# Nanobody design review: a betaproteobacterial response regulatory domain

The target is a response regulatory domain-containing protein from unclassified Betaproteobacteria, possibly one domain of a longer chain.

Target sequence: MATNILVVDDNPDLGLTLKLALELEGYAAEIATTGTEALARQRQNPAHVVITDIFMPDSDGFELIGTVKREFPATRIIVMSGGGQKLKRDYLSSAELMGVDATLQKPFEIGDLLKVLKSF

Starting nanobody: EVQLVESGGGLVQPGGSLRLSCVGSGRISDFLITGWYRQAPGQEPEFLARILYNGETDYADSVKGRFTISRDLAKSTVYLQMDYLKPEDTAVYYCNAWSLRNIQEAWGQGTQVTVSS

Predicted starting complex, target first:
């Protein structure tokens, strides 16, 4: 049985890299590069886990998180955060207040992501 | 951090060929994706080609049929063969890689390609 993962990040190479790394570990993974695309994919084929960046061009990652939590309460959410020092502490705190299942700071090792996934 | 070094750039006449090389400080087998980009002055970087860990390749439409990405795992090197070069191909060419161990991007410092008569 393969856990289905949706990776959401506006950088398509990061998304592809995560998809390939996860597939090597036996997960099924799909990519979205916008919040709009992510919601469309999630509604069509709900993932067990959504891994998302907060910053995306067509929507606020917090908006995506809120919608997924409301519409798909069984879906686990992992938030990735970039290295912007001035604002990253506020965004991770906000994601934690929304009750996401885990947060990871970019860059991160695949092993850290796998530990989170295995803990579900 | 992984360092990438490009080589093989230079001056070539229109219609000519060049082969660029990209060598990393680690083994190429440690990268999930390796690719080539180029940047002309005042422009954003343009994706050209990439090769995945399993050997699959992908090309930008602008270079499909003229450029070929390949690799030599024994030499830990990724190549960009560029044929039928045009003046519009003049740019700094960068290789780029994403590692398995860290979900992190690495860039080379670039190699100049100039296509001029």
């Amino acid at each position: 049985m393969a856990t289905n993962i949706l990776v959401v990040d506006d950088n398509p190479d990061l998304g592809l890299t995560l998809k390939l790394a996860l597939e090597l570990e036996g997960y099924a993974a799909e990519i979205a590069t916008t919040g709009t695309e992510a919601l469309a994919r999630q509604r069509q084929n709900p993932a067990h886990v959504v891994i998302t960046d907060i910053f995306m061009p067509d929507s606020d990652g917090f908006e995506l998180i809120g919608t997924v939590k409301r519409e798909f309460p069984a879906t686990r959410i992992i938030v990735m955060s970039g290295g912007g020092q001035k604002l990253k502490r506020d965004y991770l705190s906000s994601a934690e207040l929304m009750g996401v299942d885990a947060t990871l700071q970019k860059p991160f090792e695949i092993g850290d992501l796998l530990k989170v996934l295995k803990s579900f | 951090e992984v360092q990438l070094v490009e080589s093989g750039g230079g001056l070539v006449q229109p219609g000519g060929s060049l082969r660029l090389s990209c060598v990393g400080s680690g083994r190429i087998s440690d990268f999930l994706i390796t690719g080539w980009y180029r940047q002309a002055p005042g422009q954003e970087p343009e994706f050209l080609a990439r090769i995945l860990y399993n050997g699959e390749t992908d090309y930008a439409d602008s270079v499909k049929g003229r450029f070929t990405i390949s690799r030599d795992l024994a030499k830990s090197t990724v190549y960009l063969q560029m044929d039928y070069l045009k003046p519009e191909d003049t740019a700094v060419y960068y290789c780029n890689a994403w590692s398995l161990r860290n979900i992190q991007e690495a860039w080379g410092q670039g190699t100049q390609v100039t296509v001029s008569s």

The site combines a largely hydrophobic helical face (Asp13, Leu14, Leu16, Thr17, Leu18, Leu20, Ala21 and Leu24) with loop residues Asn11, Pro107, Phe108 and Glu109, and helical Ile110. The nanobody starts with CDR1 and CDR2 against that face and CDR3 reaching across to the Pro107–Ile110 stretch. Its residues are numbered sequentially, without an antibody scheme.

All structures and outcomes here are computed predictions, untested by experiment. Each round makes its swaps in the current lead, initially the starting nanobody, and is compared with it. Swaps carry forward only when a variant becomes the lead.

## Round 1: leucine 32 to isoleucine, isoleucine 33 to threonine, leucine 52 to proline, asparagine 102 to glycine

With these swaps, predicted association deteriorates, and no reliable complex emerges. Binder Leu32, Ile33 and Leu52 all lie against target Leu20 in the lead, while Asn102 is peripheral. Polar threonine and backbone-constraining proline may disrupt that hydrophobic cluster.

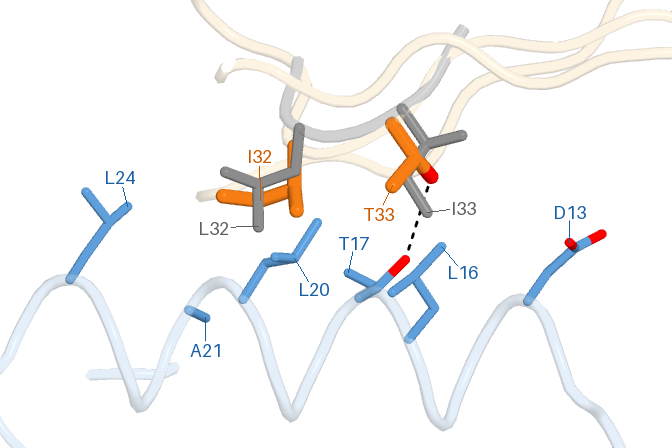
Leucine 32 to isoleucine and isoleucine 33 to threonine near target Thr17 and Leu20, with old side chains gray, new ones orange and target residues blue. Dashes in these pictures mark polar contacts in a single prediction; the text follows the consensus of the predictions, so the two can differ.

## Round 2: isoleucine 33 to methionine, leucine 52 to lysine, tyrosine 53 to valine, glutamine 104 to valine

This set is expected to be detrimental to binding, and the variant's placement is uncertain. Lysine puts a charge where binder Leu52 covers target Leu20, a plausible cost. The other swaps alter residues that meet the target helix and Pro107, so the cause stays open.

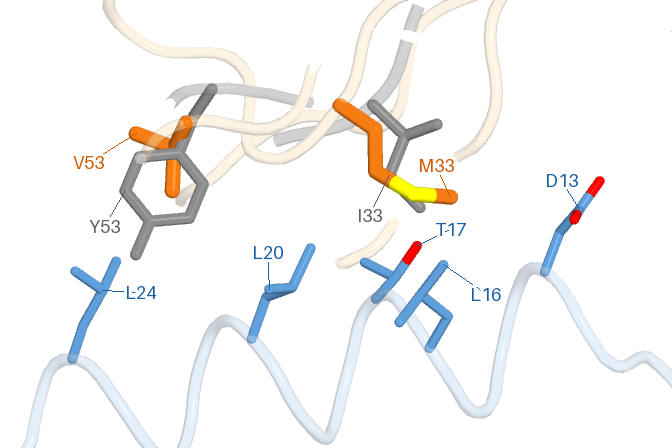
Isoleucine 33 to methionine and tyrosine 53 to valine near target Leu16, Leu20 and Leu24.

## Round 3: tyrosine 53 to alanine, tryptophan 98 to serine, asparagine 102 to tyrosine, glutamine 104 to tyrosine

This variant is predicted to bind less strongly, and the model cannot settle on an arrangement. In the lead, binder Trp98 spans target Asp13, Leu14 and Thr17, and Tyr53 covers Leu20 and Leu24. Losing both rings presumably removes surface that tyrosines elsewhere cannot replace.

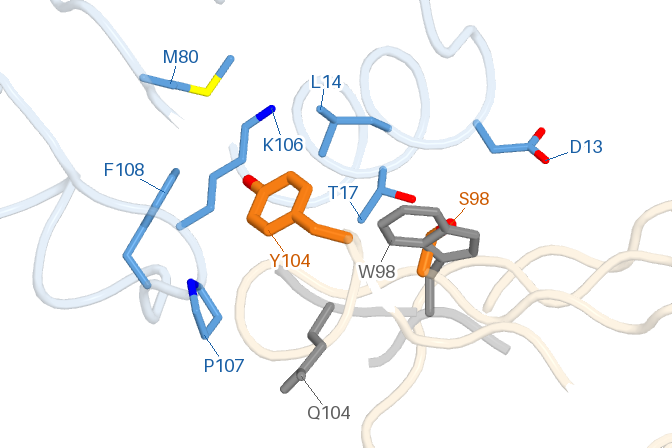
Tryptophan 98 to serine and glutamine 104 to tyrosine near target Asp13, Leu14 and Pro107.

## Round 4: leucine 32 to alanine, isoleucine 103 to leucine

For this pair, the model expects binding to rise sharply, and the variant becomes the current lead. Binder Ala32 keeps target Thr17 and Leu20 but gives up Ala21. Leu103 keeps target Leu18 and Phe108, losing Ile110 and the backbone hydrogen bond to Phe108.

Nearby, binder Leu100 gains target Leu20, Leu52 gains Leu16 and Ile33 gains Asp13. Binder Tyr37 loses its hydrogen bond to target Asp13, and Tyr53 leaves Leu20. A smaller residue 32 may let its neighbors settle against the helix, although neither swap is tested alone.

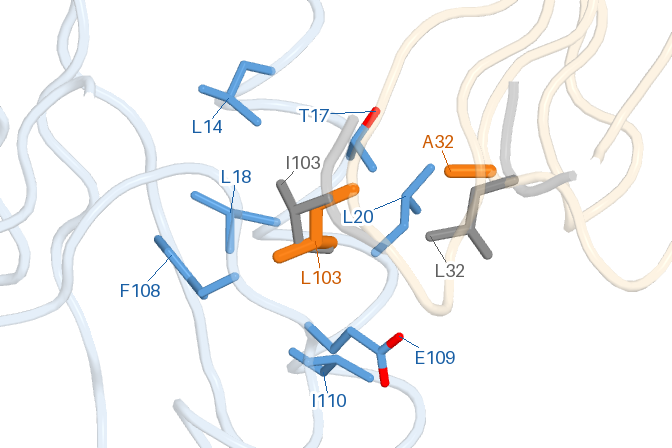
Isoleucine 103 to leucine and leucine 32 to alanine near target Thr17, Leu18, Leu20 and Phe108.

## Round 5: threonine 34 to isoleucine, tyrosine 53 to isoleucine, arginine 101 to lysine, leucine 103 to isoleucine

Predicted binding stays put, as does the lead. Binder Lys101 loses arginine's salt bridge to target Glu109 but retains the backbone hydrogen bond to Ile110. Ile103 trades target Phe108 for Leu14 and Thr17, Ile53 leaves Leu24 and only grazes Leu20, and residue 34 has no lasting contact. Gains and losses may cancel.

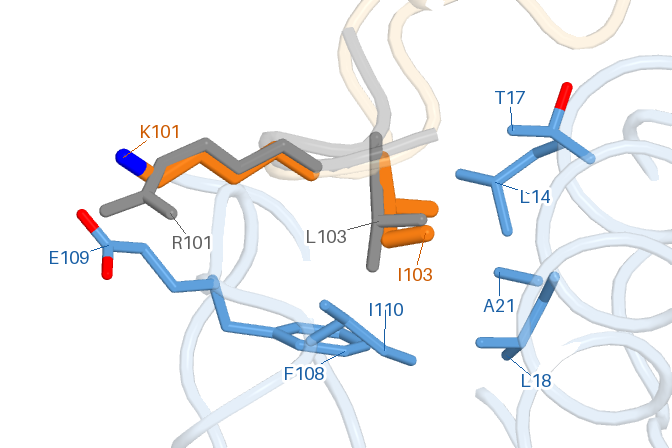
Leucine 103 to isoleucine and arginine 101 to lysine near target Leu18, Glu109 and Ile110.

## Round 6: phenylalanine 31 to tyrosine, arginine 101 to lysine

This binder is predicted to be on par with the current lead, which stands. Neither ring at binder position 31 engages the target consistently. Lys101 again keeps only the backbone bond to target Ile110, suggesting that the Glu109 salt bridge is dispensable.

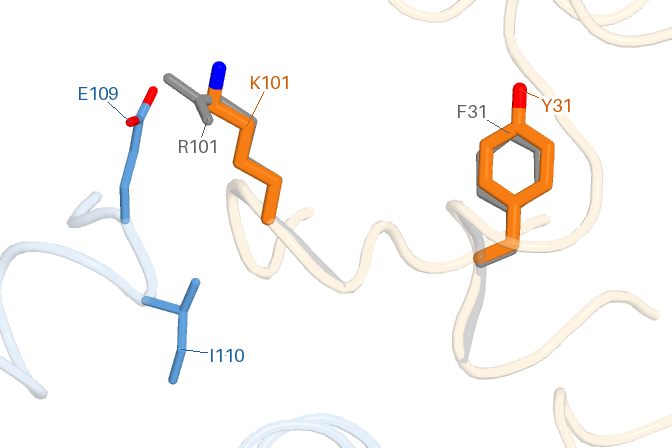
Arginine 101 to lysine and phenylalanine 31 to tyrosine, with target Glu109 and Ile110.

## Round 7: tyrosine 53 to leucine, asparagine 102 to phenylalanine

With these swaps, computed association seems to hold, and the lead is unchanged. Binder Leu53 meets target Leu24 as tyrosine does, so a ring appears unnecessary there. Phe102 rests against target Glu109, which asparagine only brushes, without evident benefit.

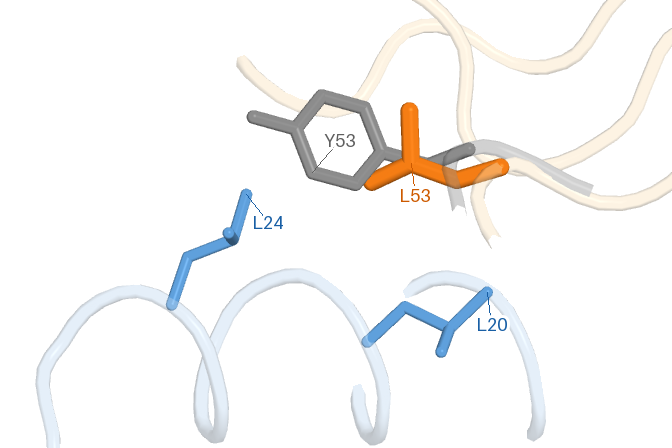
Tyrosine 53 to leucine beside target Leu20 and Leu24.

## Round 8: tyrosine 53 to leucine, glutamine 104 to phenylalanine

This pair is expected to be very detrimental to binding. Binder Phe104 loses glutamine's contact with target Pro107, and Leu53 now scarcely reaches Leu24. New contacts elsewhere in CDR3 do not compensate. Since Leu53 is tolerated in round 7, suspicion falls on the rigid ring at 104.

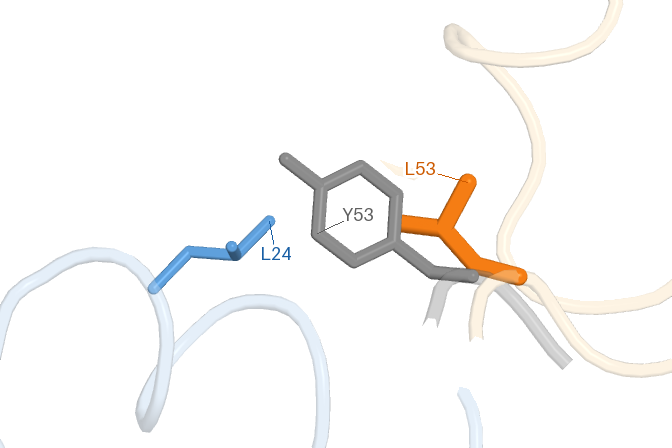
Tyrosine 53 to leucine beside target Leu24.

## Round 9: asparagine 102 to glycine, leucine 103 to isoleucine

This variant is predicted to bind less strongly. Binder Ile103 keeps target Leu18 and Phe108 and adds Ile110, while Gly102 remains peripheral. The contacts do not explain the decline, though glycine may make CDR3 more flexible and costlier to order.

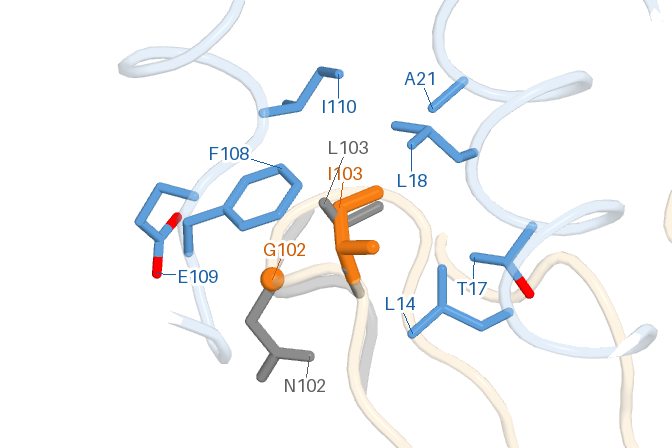
Leucine 103 to isoleucine and asparagine 102 to glycine near target Leu18, Phe108 and Ile110.

## Round 10: isoleucine 33 to asparagine, arginine 50 to lysine, tryptophan 98 to methionine, glutamine 104 to methionine

Here the model expects binding to fall steeply and finds no dependable docking. Binder Ile33, Arg50 and Trp98 surround target Asp13 in the lead, with Arg50 forming a salt bridge. Lysine preserves the charge but not arginine's forked hydrogen-bonding group, and the packing around it changes too, which may undo this anchor.

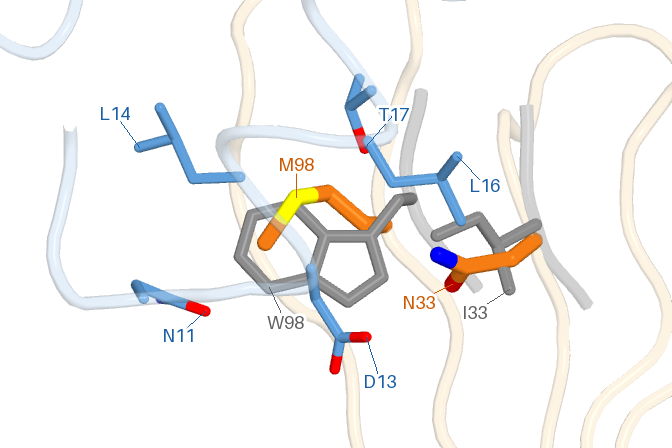
Tryptophan 98 to methionine and isoleucine 33 to asparagine near target Asp13, Leu14 and Leu16.

## Round 11: arginine 50 to tyrosine, leucine 52 to methionine, leucine 100 to isoleucine, glutamine 104 to arginine

Predicted binding goes down markedly. Binder Tyr50 loses the salt bridge to target Asp13, and Met52 leaves Leu20 while only skimming Leu16. Ile100 still covers target Leu20, Ala21 and Leu24, and Arg104 still meets Pro107, so the CDR2 losses are the likelier cause.

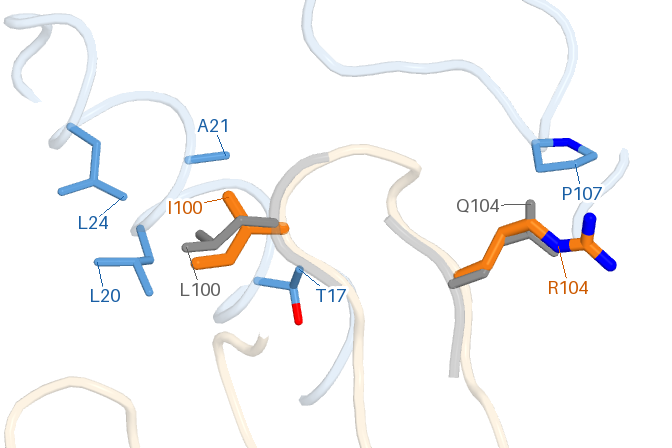
Leucine 100 to isoleucine and glutamine 104 to arginine near target Leu20, Leu24 and Pro107.

## Round 12: alanine 32 to serine, isoleucine 33 to aspartate, tyrosine 53 to phenylalanine, arginine 101 to tyrosine

This binder is predicted to be far looser than the current lead, with no trustworthy bound structure. Aspartate replaces an isoleucine that lies against target Asp13 and Leu16. Charge repulsion and lost hydrophobic cover are plausible, though the other swaps may contribute.

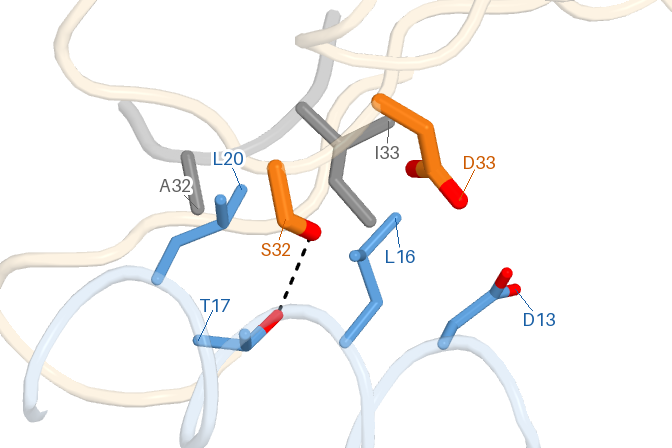
Alanine 32 to serine and isoleucine 33 to aspartate near target Asp13, Leu16 and Thr17.

## Round 13: leucine 52 to asparagine, tyrosine 53 to isoleucine, serine 99 to lysine, leucine 103 to isoleucine

With these swaps, computed association deteriorates badly. Binder Asn52 leaves target Leu16 and hardly reaches Leu20, Ile53 disengages, and Arg101 loses its salt bridge. Lys99, like serine, only brushes target Thr17, while Ile103 adds Leu14 and Thr17. Uncovering the target's leucines may outweigh that addition.

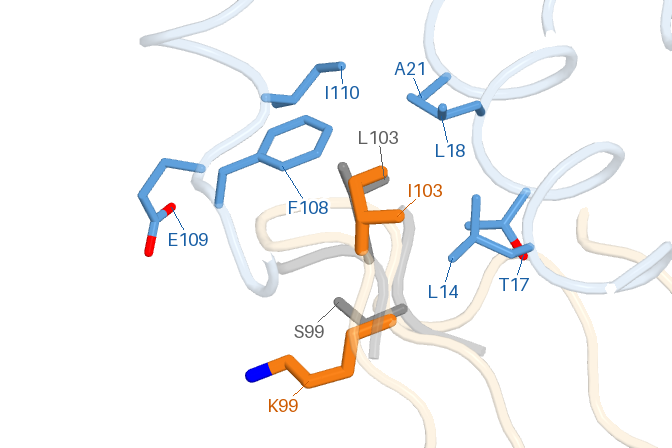
Leucine 103 to isoleucine and serine 99 to lysine near target Leu14, Thr17 and Leu18.

## Round 14: leucine 100 to phenylalanine, arginine 101 to tryptophan

This pair is expected to harm binding severely. Binder Phe100 keeps leucine's partners, and Trp101 keeps the backbone bond to target Ile110 without the Glu109 salt bridge. Binder Ala32 loses target Leu20 and Leu52 loses Leu16, while Tyr37 and Tyr53 regain their starting contacts. The added bulk may partly reverse the repacking of round 4.

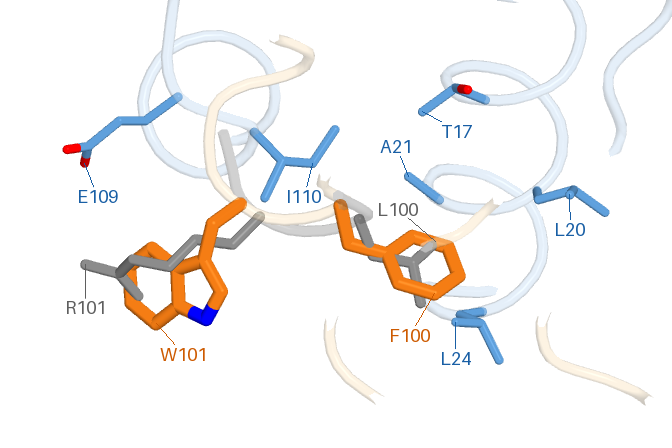
Leucine 100 to phenylalanine and arginine 101 to tryptophan near target Leu20, Glu109 and Ile110.

## Round 15: alanine 32 to isoleucine, tyrosine 53 to phenylalanine, tryptophan 98 to serine, arginine 101 to alanine

This variant is predicted to bind far less strongly, and its position on the target is unresolved. Serine removes binder Trp98's broad cover of the helix, while isoleucine restores bulk beside target Thr17 and Leu20. Either could matter, but the four swaps cannot be separated.

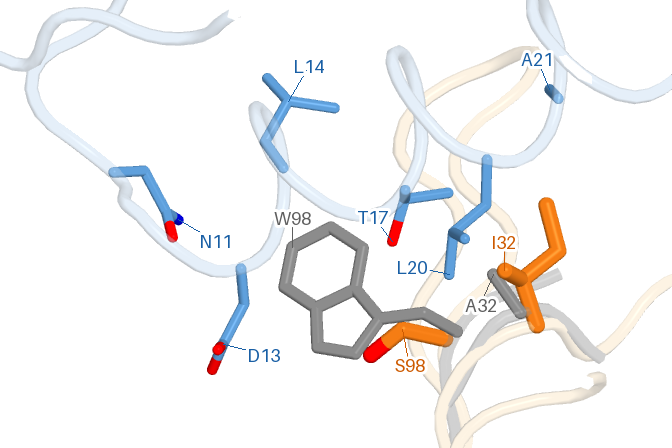
Tryptophan 98 to serine and alanine 32 to isoleucine, laid onto the earlier design's pose, near target Asp13, Thr17 and Leu20.

## Round 16: arginine 101 to lysine, glutamine 104 to arginine

For this pair, the model expects binding to hold, and the lead stays. Binder Lys101 again gives up target Glu109 while keeping the Ile110 backbone bond. Arg104 preserves the contact with target Pro107, perhaps because its flexible methylene chain can lie against the ring as glutamine's does.

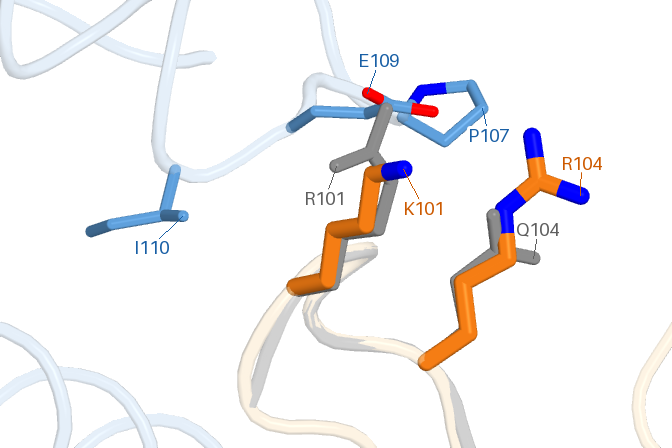
Arginine 101 to lysine and glutamine 104 to arginine near target Pro107, Glu109 and Ile110.

## Round 17: alanine 32 to serine, tryptophan 98 to tyrosine

Predicted binding goes down steeply. Binder Ser32 gains a hydrogen bond to target Thr17 but loses Leu20. Tyr98 keeps tryptophan's partners and hydrogen-bonds to target Asn11. Meanwhile, binder Leu52 loses target Leu16 and Leu100 loses Leu24. The new polar bonds, which compete with water, apparently cannot repay the lost packing.

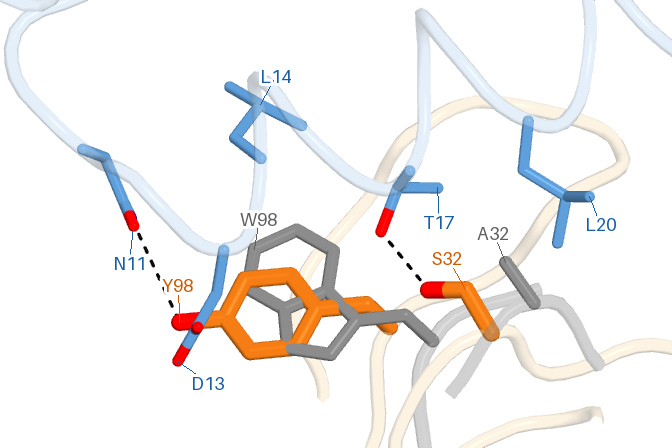
Tryptophan 98 to tyrosine and alanine 32 to serine near target Asn11, Thr17 and Leu20.

## Round 18: tyrosine 53 to tryptophan, leucine 103 to methionine

This binder is predicted to be much looser than the current lead. Binder Trp53 stays on target Leu24, and Met103 adds Thr17, Ala21 and Ile110 to leucine's partners. Binder Ala32 does lose target Leu20, but the contacts offer little explanation for so large a decline.

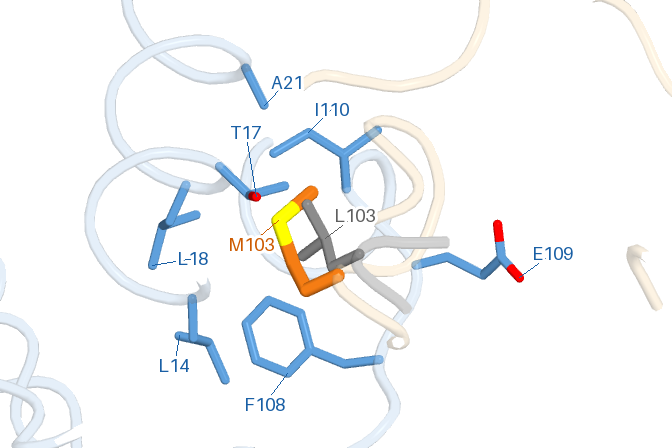
Leucine 103 to methionine among target Thr17, Leu18, Ala21, Phe108 and Ile110.

## Round 19: tyrosine 53 to isoleucine, arginine 101 to lysine, leucine 103 to phenylalanine, glutamine 104 to arginine

With these swaps, computed association improves, and the variant becomes the current lead. Binder Phe103 keeps target Leu18 and Phe108 and adds Ala21 and Ile110, while Ile53 moves from Leu24 to Leu20. Lys101 and Arg104 behave as in round 16, where they are neutral together, which points to positions 53 and 103. A rigid ring may fill this hydrophobic pocket better than methionine, but its contribution is not isolated.

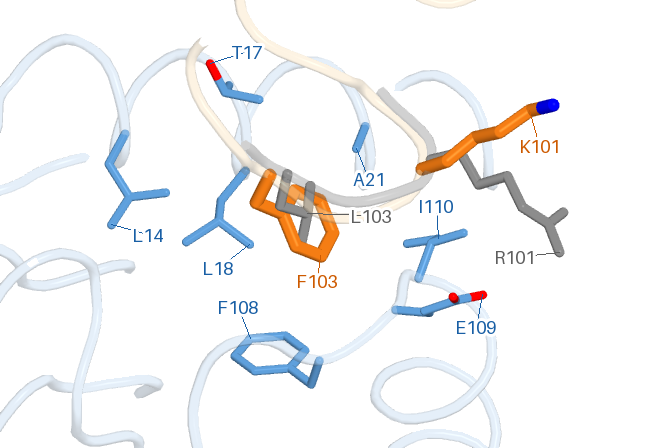
Leucine 103 to phenylalanine and arginine 101 to lysine near target Leu18, Phe108 and Ile110.

## The final design

The best design overall is the round 19 variant, predicted to bind far better than the start through a well-defined interface. It carries Ala32 from round 4 together with Ile53, Lys101, Phe103 and Arg104.

Final nanobody: EVQLVESGGGLVQPGGSLRLSCVGSGRISDFAITGWYRQAPGQEPEFLARILINGETDYADSVKGRFTISRDLAKSTVYLQMDYLKPEDTAVYYCNAWSLKNFREAWGQGTQVTVSS

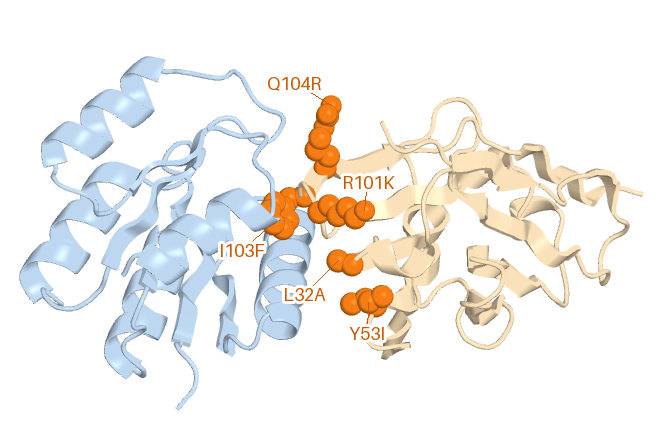
The final complex, with the target pale blue, the binder pale orange and side chains that differ from the start as orange spheres.

## What this target wants from a binder

The predictions favor close hydrophobic cover of the target helix: a small Ala32, aliphatic Ile33, Leu52 and Leu100, and a broad Trp98 on the binder. They favor keeping Arg50 paired with target Asp13, and Phe103 between target Leu18, Ala21, Phe108 and Ile110. These preferences all come from combined swaps.

The edges appear more permissive. Binder position 53 accepts tyrosine, leucine or isoleucine in some combinations. Position 101 keeps its backbone bond to target Ile110 with arginine or lysine, and position 104 suits flexible glutamine or arginine against target Pro107.

The predictions disfavor polar or charged residues at binder positions 32, 33 and 52, replacing Arg50 or Trp98, and aromatic residues at 100, 101 and 104. Extra hydrogen bonds appear to be a poor trade for packing on target Leu16 and Leu20.